Q: The target is RNA 2',3'-cyclic phosphodiesterase from the Patescibacteria group.

Target sequence: MINKKRVFIALPFPDEFKTQLREAIFELKEKLPELRWLPEENWHITLVPPNDLSDAEIQETKQFIESGLNFKKFEIVSSKIILGPPGKPENNMVWLVFKNSGEFFELRNQLNGLLGNLENLETRPGNIHATLAKFREFNKPAFEELAFQRDFIADRIEIWESRLFSSGSVFNNLASINLL

Starting minibinder: SLEELIAETLRIAEEGLDPEEAKAFVKAFGEAVGEILRENKDPKVRINKVFNIKGALVRIVVRKRRGLN

Backbone model:
């Protein structure tokens, strides 16, 4: 039986942005300790959702991207922290939401084209977001939004392995591919 | 730009496929691009459809290279 890993493609945050975000949510985390706050090493924006891949398929995926992706660095700008997904009565997450970015959606579309063999690809416009916390309904917090407007240069994408433990997900970086 | 995408796709085919395969691809790709331009007026849709062809070509070329190694 070929061993498969749960693998996704992430747009990671640079250290300065993580520091700014950590400082911005410090008081919120103190007021809401009952939420399952993700560690900052897990923060990311998902470009390609999880697929179960063997080691050979992971290497192949890396090679498809390295051979076919020719995409420039771009600026991405956060907007606010909200309960998410928005527009649903049973939201169960705290999201950092980013301003719409044509470059982000084009990058995702190019990855979808290069990785068209994968079963799970995201094509919906949706909200550009990063998950900061998860919660069960009985812990739903009483806040609506917190402004957080900071920018960074998206200068690489990464292939991450996701492993699930009772305490939460652990993500391991398998590969980094620089943008131009 | 769409022109750069087309040029890059042709280069990948010529460098990655056998000469007969490359000739067949170039002909089929030219016809496909023509159809894409006739059927779609939105530049974003045009680029996306051509990039899907490039993606399929990249996967073919990468897999041939791995089989030759």
């Amino acid at each position: 039986m070929i061993n498969k890993k749960r693998v996704f493609i992430a747009l990671p945050f640079p250290d300065e942005f993580k520091t700014q975000l950590r400082e911005a949510i410090f008081e919120l985390k103190e007021k809401l300790p009952e939420l399952r706050w993700l560690p900052e090493e897990n923060w990311h924006i998902t470009l390609v959702p999880p697929n179960d891949l063997s080691d050979a398929e992971i290497q192949e995926t890396k090679q498809f991207i390295e051979s076919g992706l020719n995409f420039k660095k771009f600026e991405i700008v956060s907007s606010k922290i909200i309960l998410g997904p928005p527009g649903k009565p049973e939201n169960n997450m705290v999201w950092l939401v980013f301003k719409n970015s044509g470059e982000f959606f084009e990058l995702r579309n190019q990855l979808n084209g290069l990785l068209g063999n994968l079963e799970n690809l995201e094509t919906r416009p949706g909200n550009i977001h990063a998950t900061l916390a998860k919660f069960r309904e009985f812990n739903k917090p009483a806040f609506e939004e917190l402004a957080f407007q900071r920018d960074f240069i998206a200068d690489r994408i990464e292939i991450w392995e996701s492993r699930l433990f009772s305490s939460g997900s652990v993500f391991n970086n398998l590969a980094s591919i620089n943008l131009l | 730009s769409l022109e750069e995408l087309i040029a890059e796709t042709l280069r990948i085919a010529e460098e990655g496929l056998d000469p007969e395969e490359a000739k067949a691809f170039v002909k089929a790709f030219g016809e496909a691009v023509g159809e894409i331009l006739r059927e779609n007026k939105d530049p974003k849709v045009r680029i996306n459809k051509v990039f899907n062809i490039k993606g399929a070509l990249v996967r073919i070329v990468v897999r041939k290279r791995r089989g030759l190694n």

A: Every structure and binding outcome here comes from computation, not measurement.

Q: The first trial makes F51->V and K54->I in the binder's third helix. What happens?

A: Predicted affinity decreases sharply, so the starting design remains the parent sequence. F51 lies against target Q110, G113 and L114, while K54 hydrogen-bonds to the backbone of target G68. The variant has no reliable bound pose. Isoleucine cannot donate that side-chain bond, but either change could be responsible.

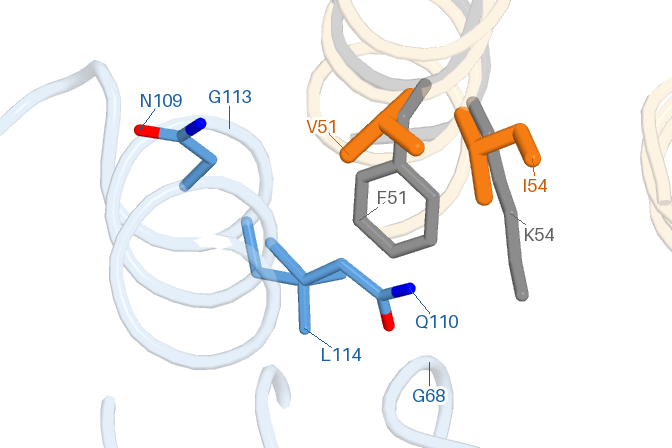
F51->V and K54->I overlaid on the parent's pose near target G68, Q110 and L114, with old side chains gray, new ones orange and target residues blue. Each close-up shows one of several predicted models, with close polar atoms joined by dashes; the discussion ignores those that don't recur across predictions.

Q: What about G55->T, in the same helix?

A: The modelled interaction gets weaker, and glycine stays. Threonine packs against target G113 and L114, which glycine only grazes, but binder F51 loses contact with target L114, and binder R59 with target N117. The added bulk may nudge the helix out of place.

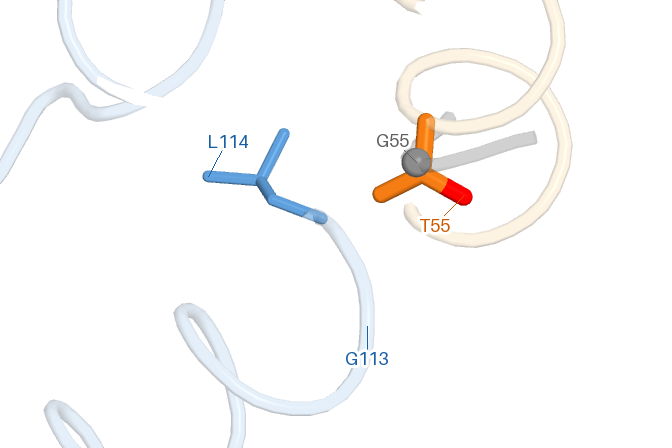
G55->T beside target G113 and L114.

Q: And E8->A in the first helix, with A56->G and V62->G in the third?

A: Predicted affinity falls steeply, and the changes are dropped. E8 and A56 hardly reach the target, whereas V62 rests on target Q63 and F64. No dependable pose emerges. Glycine would remove that packing and could loosen the helix, though the effects cannot be separated.

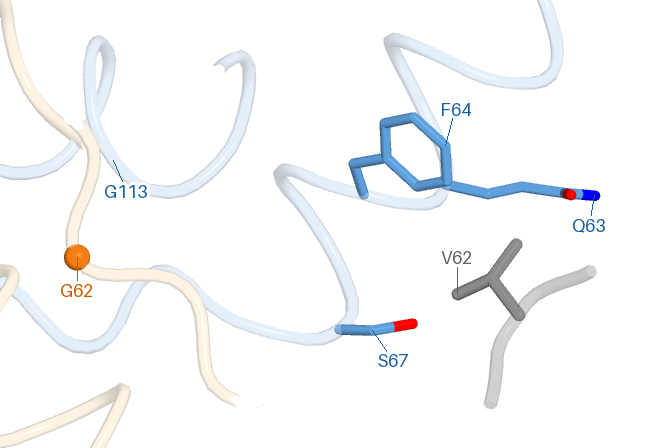
V62->G overlaid on the parent's pose near target Q63 and F64.

Q: How does F51->A fare alone?

A: Predicted affinity increases, making this the parent sequence. Alanine gives up the ring's packing and only brushes target N109 and G113. Binder N48 now meets target N109 and binder R66 forms a salt bridge with target E60, although binder V58 leaves target S67. A smaller residue may let the helix settle better. It also suggests that losing the ring does not by itself explain the first trial.

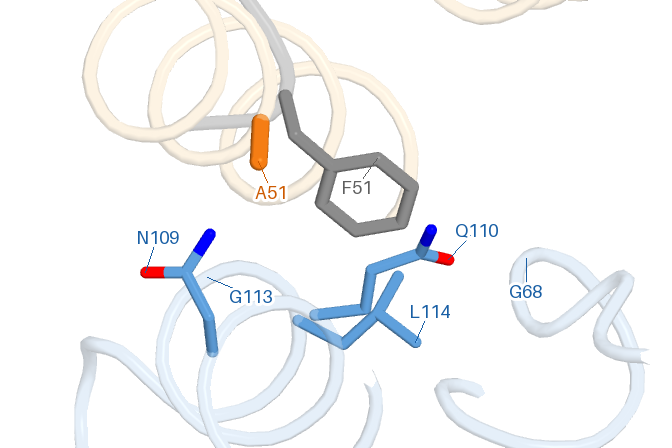
F51->A near target N109, Q110, G113 and L114.

Q: What does R59->L do?

A: The modelled interaction gets much weaker, so arginine is retained. From the third helix, R59 packs against target F64, G116 and N117 and hydrogen-bonds to the backbone of target G113 and L114. With leucine, the binder cannot be placed confidently. Leucine is shorter and has no side-chain donors, so it probably cannot anchor this helix end.

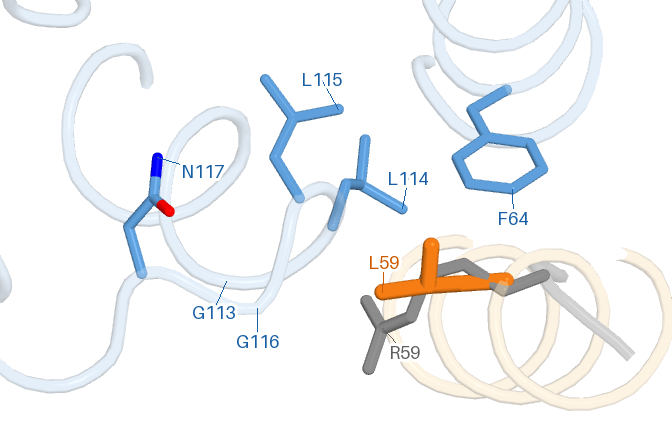
R59->L among target F64, G113, L114, G116 and N117.

Q: Next come I47->Y and I60->K, both in the third helix.

A: The modelled interaction gets stronger, and both enter the parent sequence. I47 scarcely reaches target E106 and N109, while tyrosine packs against both and against Q110, to which it also hydrogen-bonds. Binder K54 gains a bond to target Q110 too, and binder V58 regains target S67. A long ring with a hydroxyl plausibly suits this polar patch. Position 60 makes no lasting contact either way, but its contribution is not isolated.

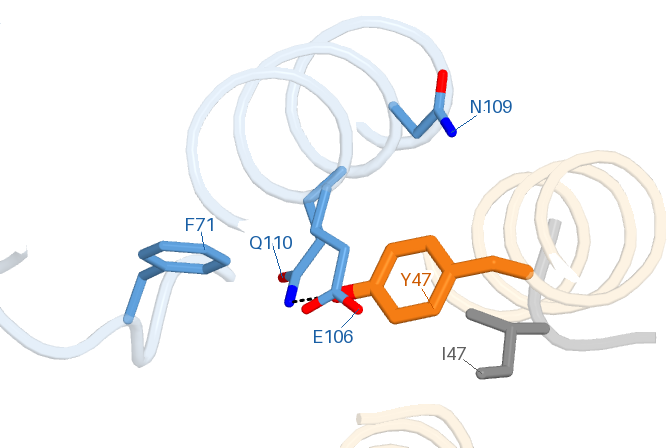
I47->Y beside target E106, N109 and Q110.

Q: Suppose that helix takes Y47->I, A51->S and N52->D.

A: Predicted affinity decreases, and none is adopted. Isoleucine only skims target N109, and the bonds from binder Y47 and K54 to target Q110 disappear. Positions 51 and 52 remain marginal. New contacts from binder N48 to target N109 and binder R63 to target E60 apparently do not compensate. This fits a useful role for tyrosine without proving it.

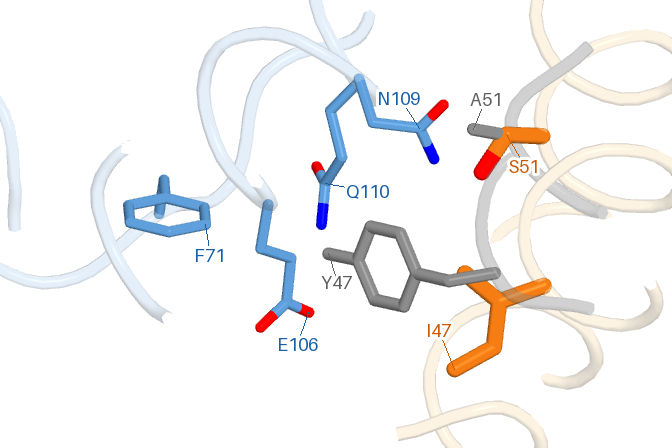
Y47->I and A51->S near target E106, N109 and Q110.

Q: What follows from N48->Y, N52->H and R59->I?

A: A large decrease in predicted affinity, leaving the parent sequence as it is. Both asparagines touch the target only lightly, and the variant has no trustworthy pose. Losing R59's bonds to the target backbone is a likely cause, given the leucine result, though the other changes may contribute.

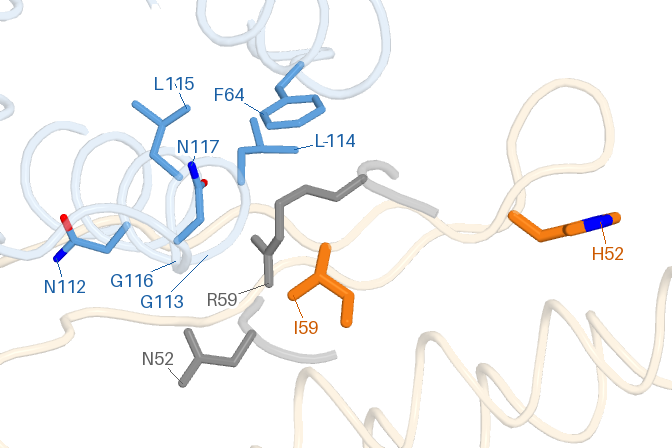
R59->I and N52->H overlaid on the parent's pose near target F64, N112, G113 and L114.

Q: How about L5->V and E8->S in the first helix, plus N52->Q?

A: Predicted affinity increases, and all three carry forward. L5 packs on target Q110 and E8 hydrogen-bonds to target N70, yet their smaller replacements hardly touch those partners. Q52, like the asparagine before it, just grazes target G113. The contacts do not explain this gain.

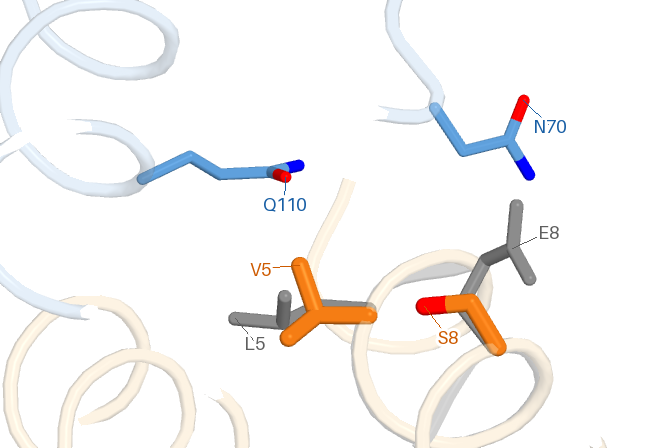
E8->S and L5->V near target N70 and Q110.

Q: And Q52->R, V62->P and R66->K, along the third helix?

A: The modelled interaction becomes far weaker, so these are discarded. Q52 is peripheral, but V62 covers target Q63 and F64, and R66 pairs with target E60. No convincing pose remains. Lysine keeps the charge, whereas proline tends to break helices, making it the main suspect, though an unconfirmed one.

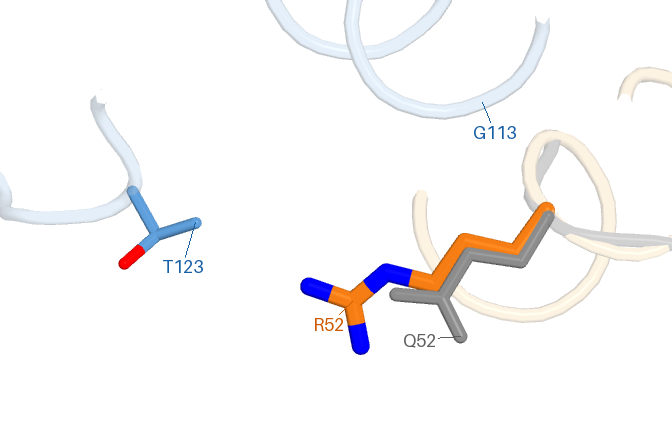
Q52->R overlaid on the parent's pose near target G113 and T123.

Q: What is the result of G55->Q?

A: Predicted affinity drops greatly, and the parent sequence keeps glycine. That residue sits just off target G113 and L114, and with glutamine the binding mode becomes uncertain. As with threonine, there seems to be too little room between the helices.

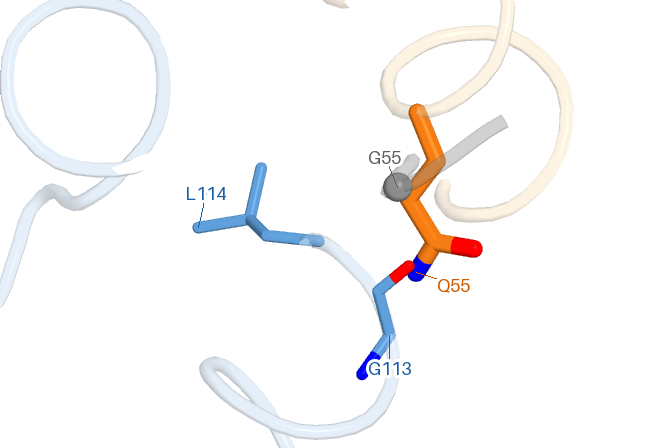
G55->Q beside target G113 and L114.

Q: What if Y47->H comes with R59->V?

A: The modelled interaction weakens greatly, and neither is kept. Y47 normally bonds to target Q110 and R59 to the target backbone, but this variant finds no reliable pose. Histidine has less reach than tyrosine, and valine cannot reproduce arginine's bonds, so both may matter.

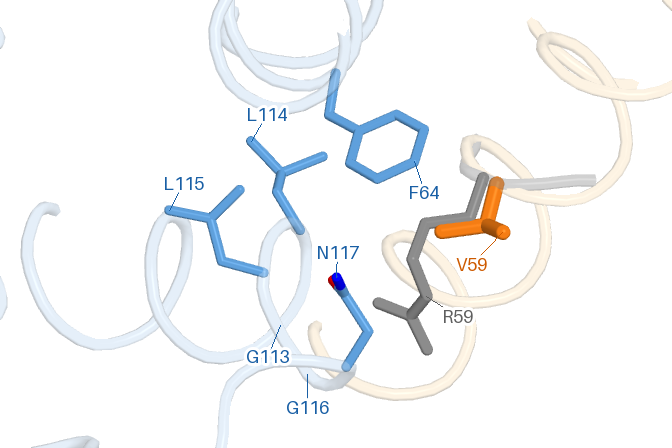
R59->V overlaid on the parent's pose near target F64, G113 and L114.

Q: How does K54->N compare?

A: Predicted affinity decreases, so lysine stays. K54 links the backbone of target G68 to target Q110 through hydrogen bonds, while asparagine merely brushes target G68 and L114. Binder Y47 also loses its hold on target Q110. Polarity alone seems insufficient without lysine's length or charge.

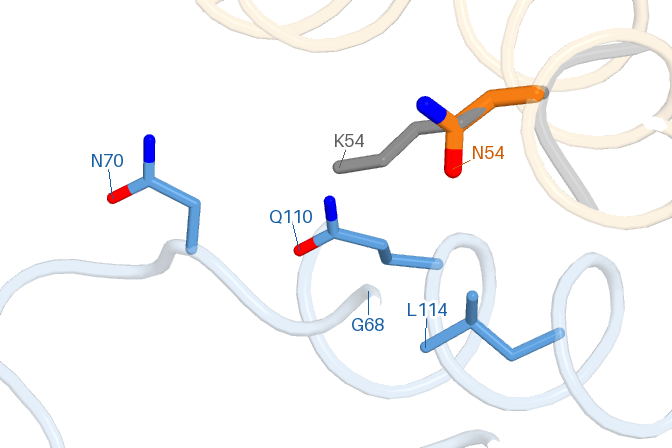
K54->N among target G68, N70, Q110 and L114.

Q: What about E4->W in the first helix and R63->S in the third?

A: The modelled interaction is much weaker, and the parent sequence stands. E4 forms a salt bridge with target K72, and R63 with target E60. Both replacements are neutral, and no secure pose results. Charge pairing probably helps, but the blame cannot be divided, and tryptophan's bulk may also interfere.

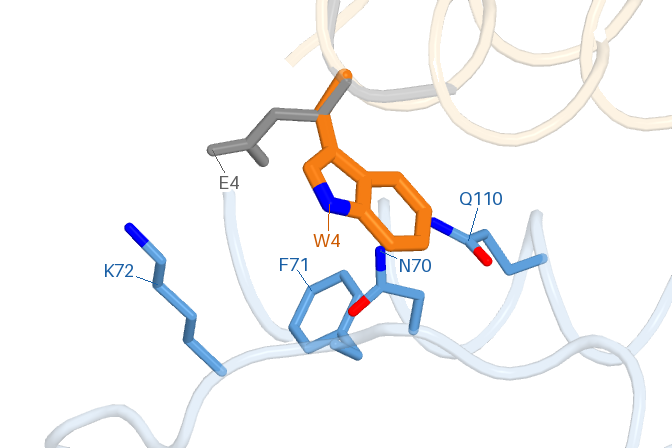
E4->W overlaid on the parent's pose near target N70, F71 and K72.

Q: And G55->L?

A: Predicted affinity decreases steeply, so it is set aside. Glycine's light contact with target G113 and L114 gives way to an unresolved pose. Threonine, glutamine and leucine differ in polarity yet all do worse, which points to size.

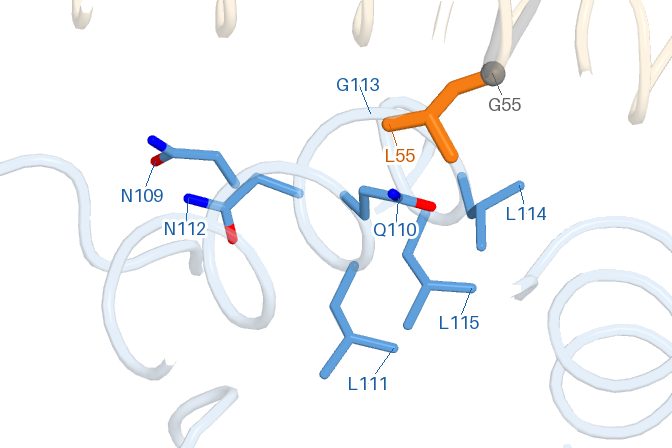
G55->L near target Q110, G113 and L114.

Q: What comes of G30->A in the second helix, with V58->F and V62->I in the third?

A: A far weaker modelled interaction, and none of them is retained. G30 has no persistent target contact. V58 nestles against target F64, S67, G68 and L114, and V62 against target Q63 and F64. The variant lacks a credible pose, perhaps because larger side chains overfill this patch, although G30->A could also disturb the binder's fold.

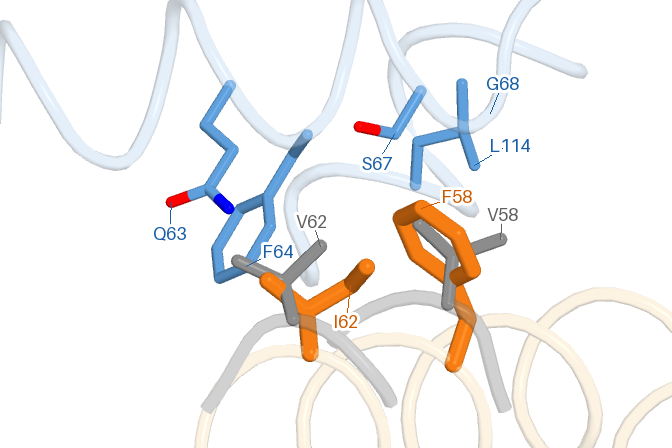
V58->F and V62->I near target Q63, F64, S67, G68 and L114.

Q: Which design is best overall?

A: The parent sequence carrying L5->V, E8->S, I47->Y, F51->A, N52->Q and I60->K. Its predicted affinity is far above the starting design's, and its interface is modelled with confidence.

Final sequence: SLEEVIASTLRIAEEGLDPEEAKAFVKAFGEAVGEILRENKDPKVRYNKVAQIKGALVRKVVRKRRGLN

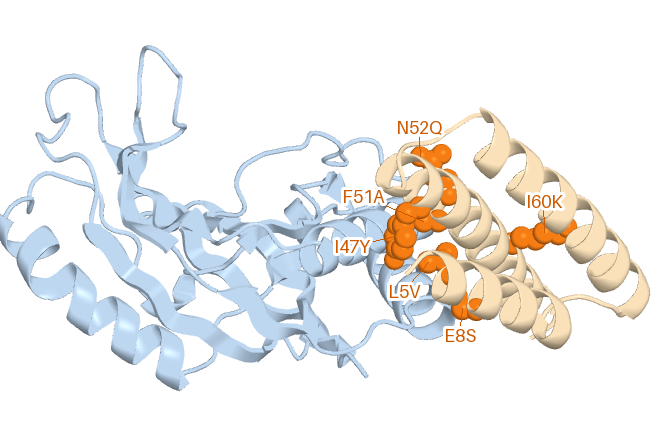
The final complex, with the target pale blue, the binder pale orange and side chains that differ from the start as orange spheres.

Q: What does this target want from a binder?

A: The predictions favor a closely seated third helix. Binder R59 reaches the backbone of target G113 and L114, K54 spans target G68 and Q110, and Y47 covers target E106, N109 and Q110, so these positions suit long side chains that can hydrogen-bond. Compact valines at 58 and 62 cover the patch around target F64, while glycine at 55 and alanine at 51 appear to allow a close approach. At the edges, binder R63 and R66 complement target E60, and binder E4 complements target K72.

The predictions disfavor bulk at 55, aliphatic replacements at 59 and shortening 54. Less certainly, since those changes come in groups, they also argue against resizing the valines, putting proline in the helix or neutralizing the salt bridges.